# Editing a minibinder against a Marinomonas toxin

The binder covers a largely helical surface of a Marinomonas toxin, where nonpolar side chains mix with polar and charged ones beside a strand.

Target sequence: MKGFALEISAIAQKDLEHIYQYSLSEWGVHRASHYLSAIQSKLIELSDNPKMGQERPDLLTNTRIVFVGSHIIFYLITEQRLEILRVLHERQDQINYFEQ

Starting 85-residue minibinder: DELEEEFRRNNIEYHKFAILNIKRTPENARRALELARKEKEVAERMLEKGIGDKEELEGLIEFLDEEIEMLEEMLEELEEEEEEE

Predicted complex (target, then binder):
Amino acid sequence: MKGFALEISAIAQKDLEHIYQYSLSEWGVHRASHYLSAIQSKLIELSDNPKMGQERPDLLTNTRIVFVGSHIIFYLITEQRLEILRVLHERQDQINYFEQ
Amino acid sequence: DELEEEFRRNNIEYHKFAILNIKRTPENARRALELARKEKEVAERMLEKGIGDKEELEGLIEFLDEEIEMLEEMLEELEEEEEEE
Repeated sequence: MKGFALEISAIAQKDLEHIYQYSLSEWGVHRASHYLSAIQSKLIELSDNPKMGQERPDLLTNTRIVFVGSHIIFYLITEQRLEILRVLHERQDQINYFEQ
Repeated sequence: DELEEEFRRNNIEYHKFAILNIKRTPENARRALELARKEKEVAERMLEKGIGDKEELEGLIEFLDEEIEMLEEMLEELEEEEEEE
């Protein structure tokens, strides 16, 4: 019943805003709304099942990923907290984004 | 072009709120409802005036109708749970 406390980092918030704005310009408001809703549903699913993602310790300790649409959610699990680190397009170079 | 600007603000505000405030609480549900209803109202006014893409606006309104119905049901459940002892 209780999920993890989900927090979205300031950088991930900007990622989500950019994704929505890009989606609006490319697909229009209807498709963009559905796409963002799919991301929201995945975030809710994560808060209920934080360990569902694939472990990626090569990026950062305790980092996991899940896919949604053409994007990847990067997150951490600590002491009943789930922190969203980034939301990046699947074709981006993931290692460079974390080392910058 | 005040209506198009109002639409852009409401559309962005609703989706930003919805994605950033996913915890199911009565406060979040009430705020999401307020924003969704306002976005729908503005979209309907744009349709009436022939501003914007008709198909996109009709799809958005249908999407928002579904969201509003879900939020109304969720809010009723959340408020009942808070009042029960």

The binder initially meets this surface through helices 1 and 3 and the loop following helix 1. All structures and binding effects described here, however plausible, are computed rather than measured.

## p.Ile19Phe + p.Gly59Ala

Once p.Ile19Phe + p.Gly59Ala is introduced, the predicted interaction weakens relative to the start. Binder Ile19, in helix 1, rests against target Leu16, Ile39, Gln40 and Leu43, while binder Gly59, in helix 3, grazes target His30. Either larger replacement might crowd the interface, but the variant has no reliable pose.

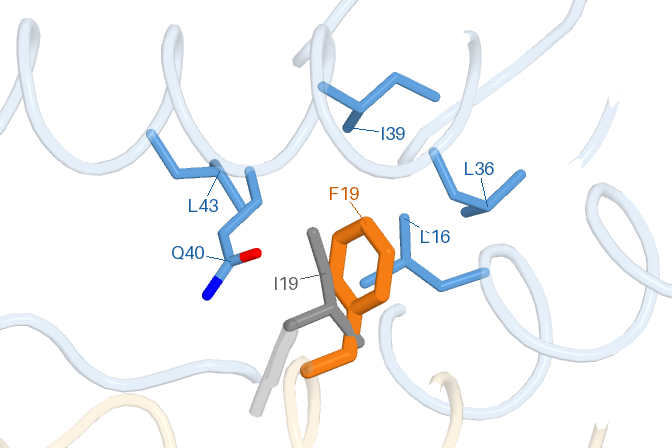
p.Ile19Phe (old side chain gray, new orange) beside target Leu16, Ile39, Gln40 and Leu43 (blue). In every panel, a dashed line is a polar contact in that particular model; the text counts only contacts that most of the models share.

## p.Phe63Glu

In summary, p.Phe63Glu is a large predicted setback. The original helix 3 ring lies across target Ser33, His34 and Ser37. The variant cannot be placed confidently, perhaps because a flexible, charged glutamate cannot replace that broad nonpolar face.

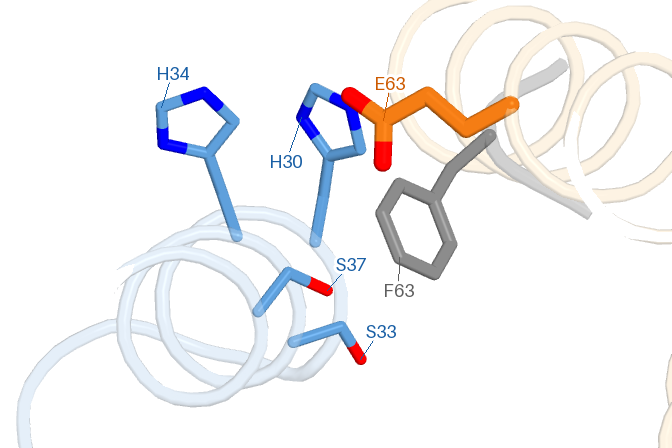
p.Phe63Glu beside target Ser33, His34 and Ser37.

## p.His15Thr + p.Lys16Arg + p.Ile22Trp + p.Gly59Leu

Computed against the best design so far, this combination is negative for binding. Beforehand, binder His15 hydrogen-bonds to target Ser33, binder Lys16 forms a salt bridge with target Glu17, and binder loop residue Ile22 meets target Leu6, Leu43 and Ile44. No dependable pose emerges, and no single edit can be blamed.

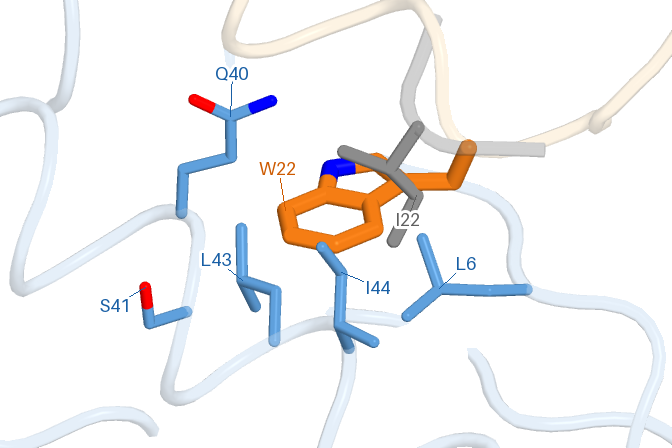
p.Ile22Trp, overlaid on the earlier pose, beside target Leu6, Leu43 and Ile44.

## p.Asn11Asp + p.Lys16Ala + p.Glu56Met + p.Phe63Val

When it comes to these four edits, predicted binding gets much worse. The pose is uncertain, but alanine cannot keep the salt bridge, and valine offers less surface than phenylalanine. Methionine also lacks the carboxylate with which binder Glu56 can accept backbone hydrogen bonds from target Val29 and His30.

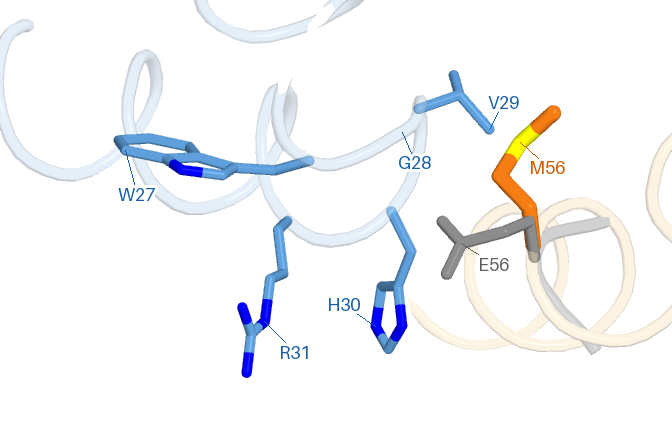
p.Glu56Met, overlaid on the earlier pose, beside target Gly28, Val29 and His30.

## p.Ile22Tyr + p.Glu56His

The predicted effect of p.Ile22Tyr + p.Glu56His on binding is strongly negative. Tyrosine may fit poorly against the target's nonpolar Leu6, Leu43 and Ile44, and histidine may lose the backbone hydrogen bonds. Without a trustworthy pose, both explanations remain tentative.

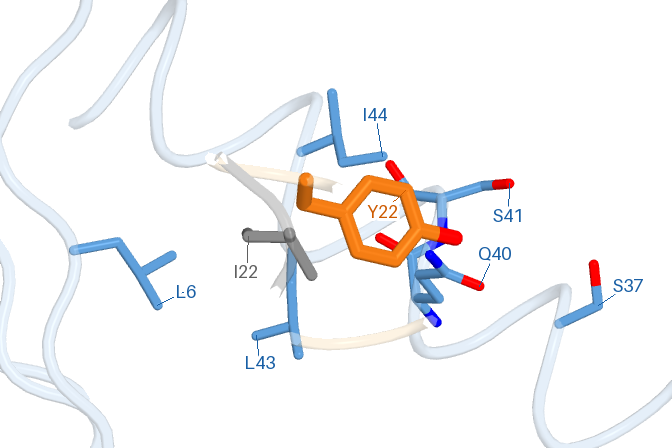
p.Ile22Tyr, overlaid on the earlier pose, beside target Leu6, Leu43 and Ile44.

## p.Asn11Phe

With p.Asn11Phe, the binder's modelled hold on the target tightens greatly. The helix 1 asparagine touches and hydrogen-bonds to target Tyr20, whereas phenylalanine reaches target Leu24, Val29, Ala32, Ser33 and Leu36. Burying this mostly nonpolar patch probably outweighs the lost hydrogen bond.

Neighbouring contacts shift too: binder Arg8 gains target Leu24, binder Ile19 trades target Leu43 for Tyr20, and binder Ala18 loses its backbone hydrogen bond to target Gln40. This is the first edit carried forward.

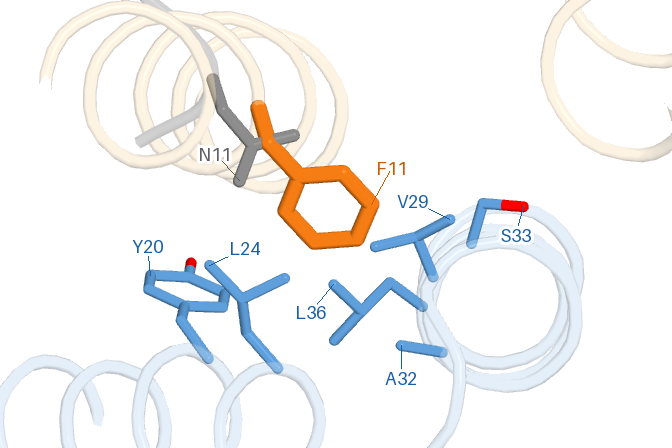
p.Asn11Phe beside target Tyr20, Leu24, Val29, Ala32 and Leu36.

## p.Lys16Arg + p.Ala18Asn

Once p.Lys16Arg + p.Ala18Asn is introduced, the predicted interaction strengthens. In helix 1, arginine preserves lysine's salt bridge to target Glu17 and its contact with target Tyr20. Asparagine settles against target Gln40, which alanine only brushes. Either the broader charged group or the longer polar side chain could help, and both edits are kept.

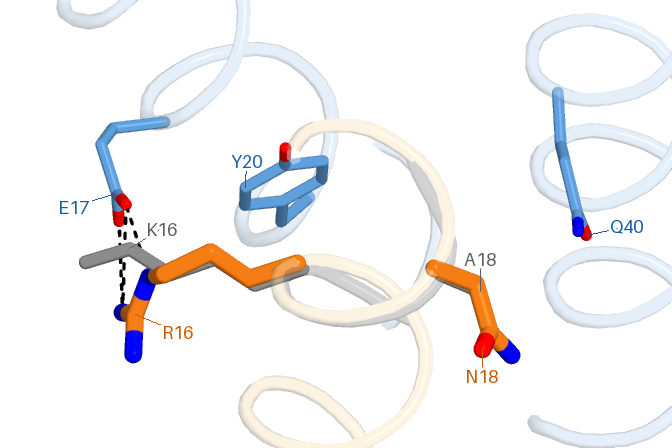
p.Lys16Arg + p.Ala18Asn beside target Glu17, Tyr20 and Gln40.

## p.Arg8Phe + p.Ile19Thr

Overall, p.Arg8Phe + p.Ile19Thr is predicted to be roughly neutral. Binder position 8 still touches target Leu24. Threonine gives up target Leu16 and Ile39 but hydrogen-bonds to target Tyr20, possibly offsetting the lost packing. Neither edit is retained.

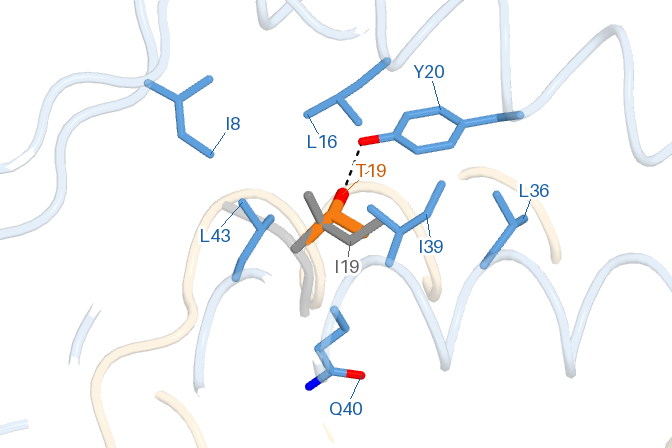
p.Ile19Thr beside target Leu16, Tyr20, Ile39 and Gln40.

## p.Phe7Tyr + p.Leu20Phe + p.Leu60Phe + p.Phe63Ile

Computed against the best design so far, this set is strongly negative for binding. Beforehand, binder Phe7 and Leu60 meet target Val29, and binder Leu20 meets target Ile8 and Gln13. Added bulk there, or losing the ring at binder position 63, could be responsible, but the variant's placement is unresolved.

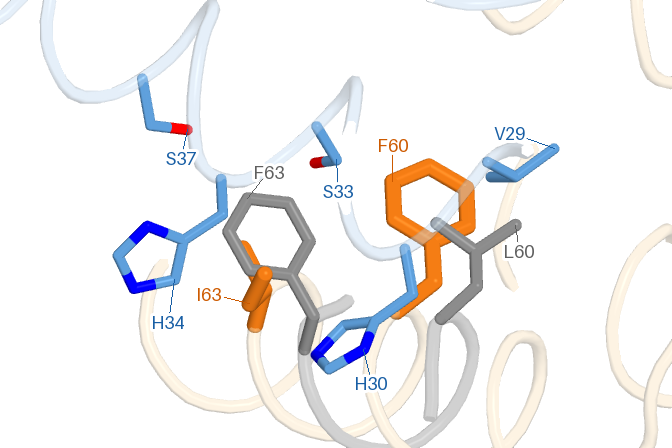
p.Leu60Phe + p.Phe63Ile beside target Val29, Ser33, His34 and Ser37.

## p.Phe11Glu + p.Arg16Lys

As for p.Phe11Glu + p.Arg16Lys, predicted binding gets much worse. No reliable pose results. Replacing the ring with a charge beside target Leu24, Val29 and Leu36 is plausibly costly, although the return to lysine may contribute.

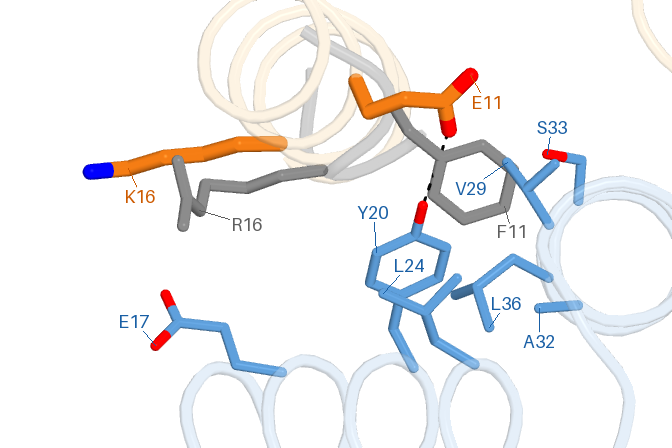
p.Phe11Glu + p.Arg16Lys beside target Glu17, Tyr20, Leu24 and Leu36.

## p.Arg16Lys + p.Ile19Phe + p.Leu60Ala + p.Phe63Tyr

The modelled effect of these edits on binding is strongly negative. Binder Lys16 here lacks the salt bridge to target Glu17, and binder Leu20 loses target Ile8. Binder positions 60 and 63 keep their partners, while binder Phe19 adds target Leu36 and Leu43. Its bulk may displace its neighbours, so wider contact need not mean better fit.

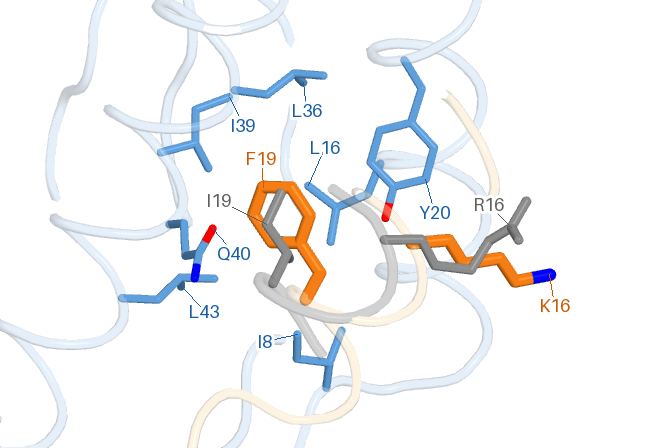
p.Arg16Lys + p.Ile19Phe beside target Leu16, Tyr20, Leu36 and Leu43.

## p.Phe7Gln + p.Leu20Tyr + p.Ile22Phe + p.Gly59Asp

With this combination, the binder's predicted hold loosens. Binder positions 7, 20 and 22 keep their partners, binder Phe22 adds target Ser47, and binder Asp59 leans on target His30. However, binder Ile19 loses target Leu16 and Ile39, and binder Ile12 loses target Leu24, suggesting that helix 1 sits less snugly.

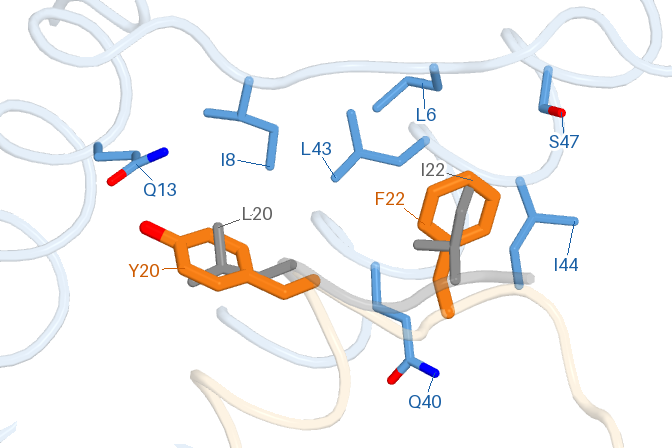
p.Leu20Tyr + p.Ile22Phe beside target Leu6, Ile8, Gln13, Ile44 and Ser47.

## p.Leu60Ala

Once p.Leu60Ala is introduced, the predicted interaction persists essentially unaltered. Alanine still reaches target Val29 from helix 3, so leucine's extra length appears dispensable. The edit is not adopted here.

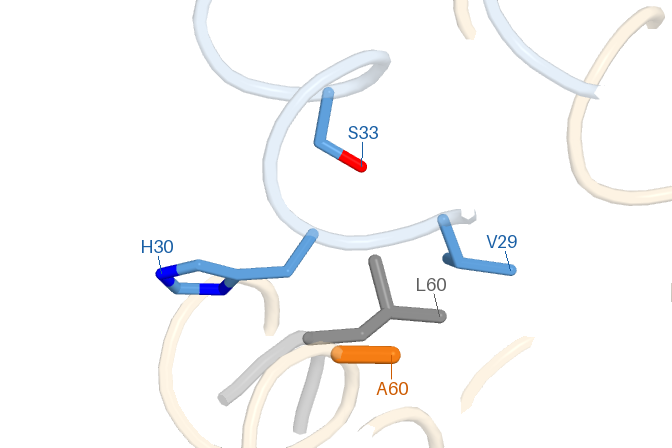
p.Leu60Ala beside target Val29, His30 and Ser33.

## p.Ile22Leu + p.Glu39Phe + p.Glu56Asp + p.Leu60Ala

Taken together, these edits are a predicted improvement. In binder helix 2, Phe39 reaches target Val29, whereas glutamate has no stable contact. The shorter binder Asp56 preserves the backbone hydrogen bonds and adds packing against target Val29, while binder Leu22 and Ala60 keep their predecessors' partners.

Fuller burial of that valine may explain the gain, but only p.Leu60Ala has been tested alone, with little effect. All four edits are carried forward.

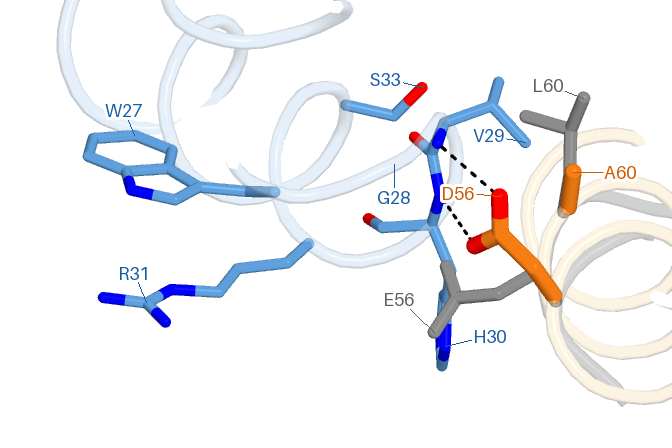
p.Glu56Asp + p.Leu60Ala beside target Gly28, Val29 and His30.

## p.Glu41Gly

Computed against the best design so far, p.Glu41Gly is about flat for binding. Neither residue at this helix 2 position steadily touches the target, which probably explains the result. Glutamate stays.

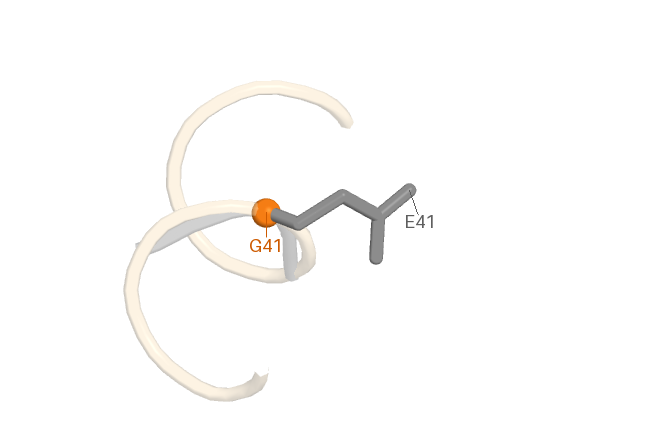
p.Glu41Gly, with no target residue close enough to draw.

## p.Arg8Gln + p.Arg16Val

When it comes to p.Arg8Gln + p.Arg16Val, predicted binding gets far worse. Glutamine still touches target Leu24 and valine target Tyr20, but the salt bridge to target Glu17 disappears. That loss is the likeliest cause, although neither edit is tested alone.

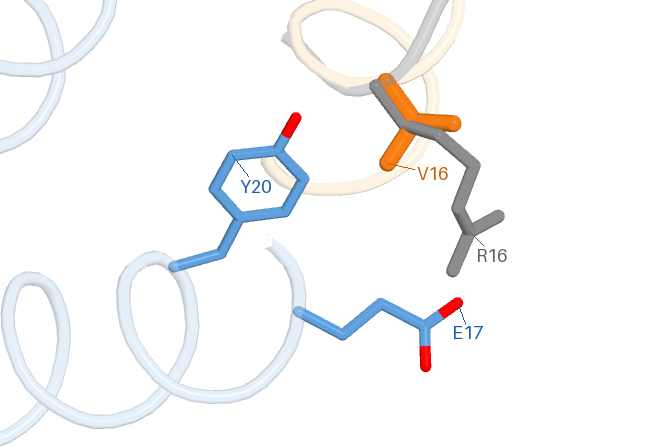
p.Arg16Val beside target Glu17 and Tyr20.

## p.Glu13Ala

The expected effect of p.Glu13Ala on binding is roughly neutral. Although it lies in helix 1, this position makes no lasting target contact before or after, and the edit is dropped.

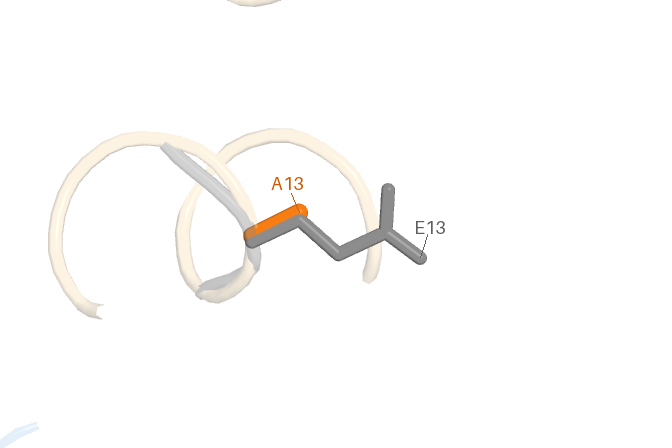
p.Glu13Ala, with no target residue within drawing range.

## p.Arg30Lys

With p.Arg30Lys, the binder's predicted hold is essentially unchanged. The exchange conserves a positive charge in helix 2, and neither side chain consistently engages the target. Arginine stays.

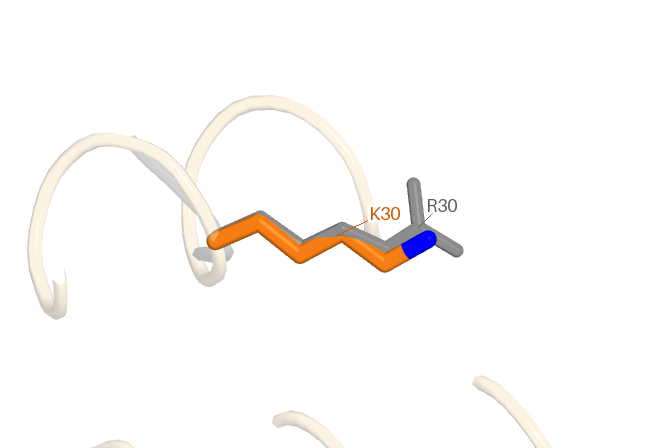
p.Arg30Lys, with no target residue near enough to show.

## The resulting design

The best design overall carries p.Asn11Phe + p.Lys16Arg + p.Ala18Asn + p.Ile22Leu + p.Glu39Phe + p.Glu56Asp + p.Leu60Ala. It is predicted to bind far better than the start, with a confidently modelled interface.

Final sequence: DELEEEFRRNFIEYHRFNILNLKRTPENARRALELARKFKEVAERMLEKGIGDKEDLEGAIEFLDEEIEMLEEMLEELEEEEEEE

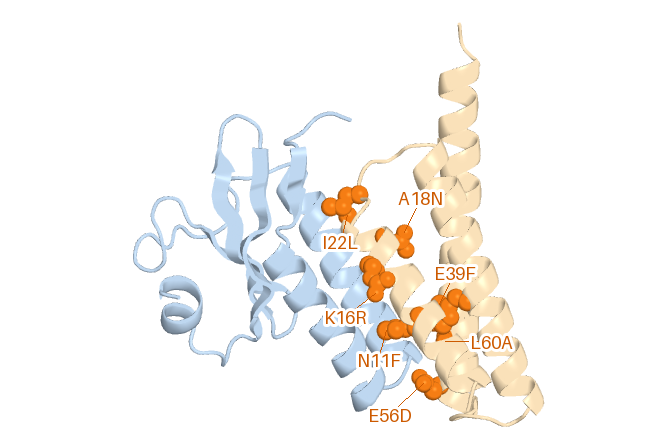
The final complex, with the target pale blue, the binder pale orange and side chains that differ from the start as orange spheres.

## What this target wants from a binder

The predictions most clearly favor phenylalanine at binder positions 11 and 63, the first against target Leu24, Val29, Ala32 and Leu36, the second across target Ser33, His34 and Ser37. Combined edits also support binder Arg16 opposite target Glu17, binder Asn18 beside target Gln40, and an aliphatic side chain at binder position 22 against target Leu6, Leu43 and Ile44. Around target Val29, the favored binder offers a carboxylate at position 56 for backbone hydrogen bonds and nonpolar side chains at 7, 39 and 60, with alanine sufficient at 60.

The predictions disfavor designs that put an acid at binder position 11 or 63, lose the salt bridge, or place aromatic rings at binder positions 19, 20 or 22. Except for p.Phe63Glu, these cautions rest on edits made in combination.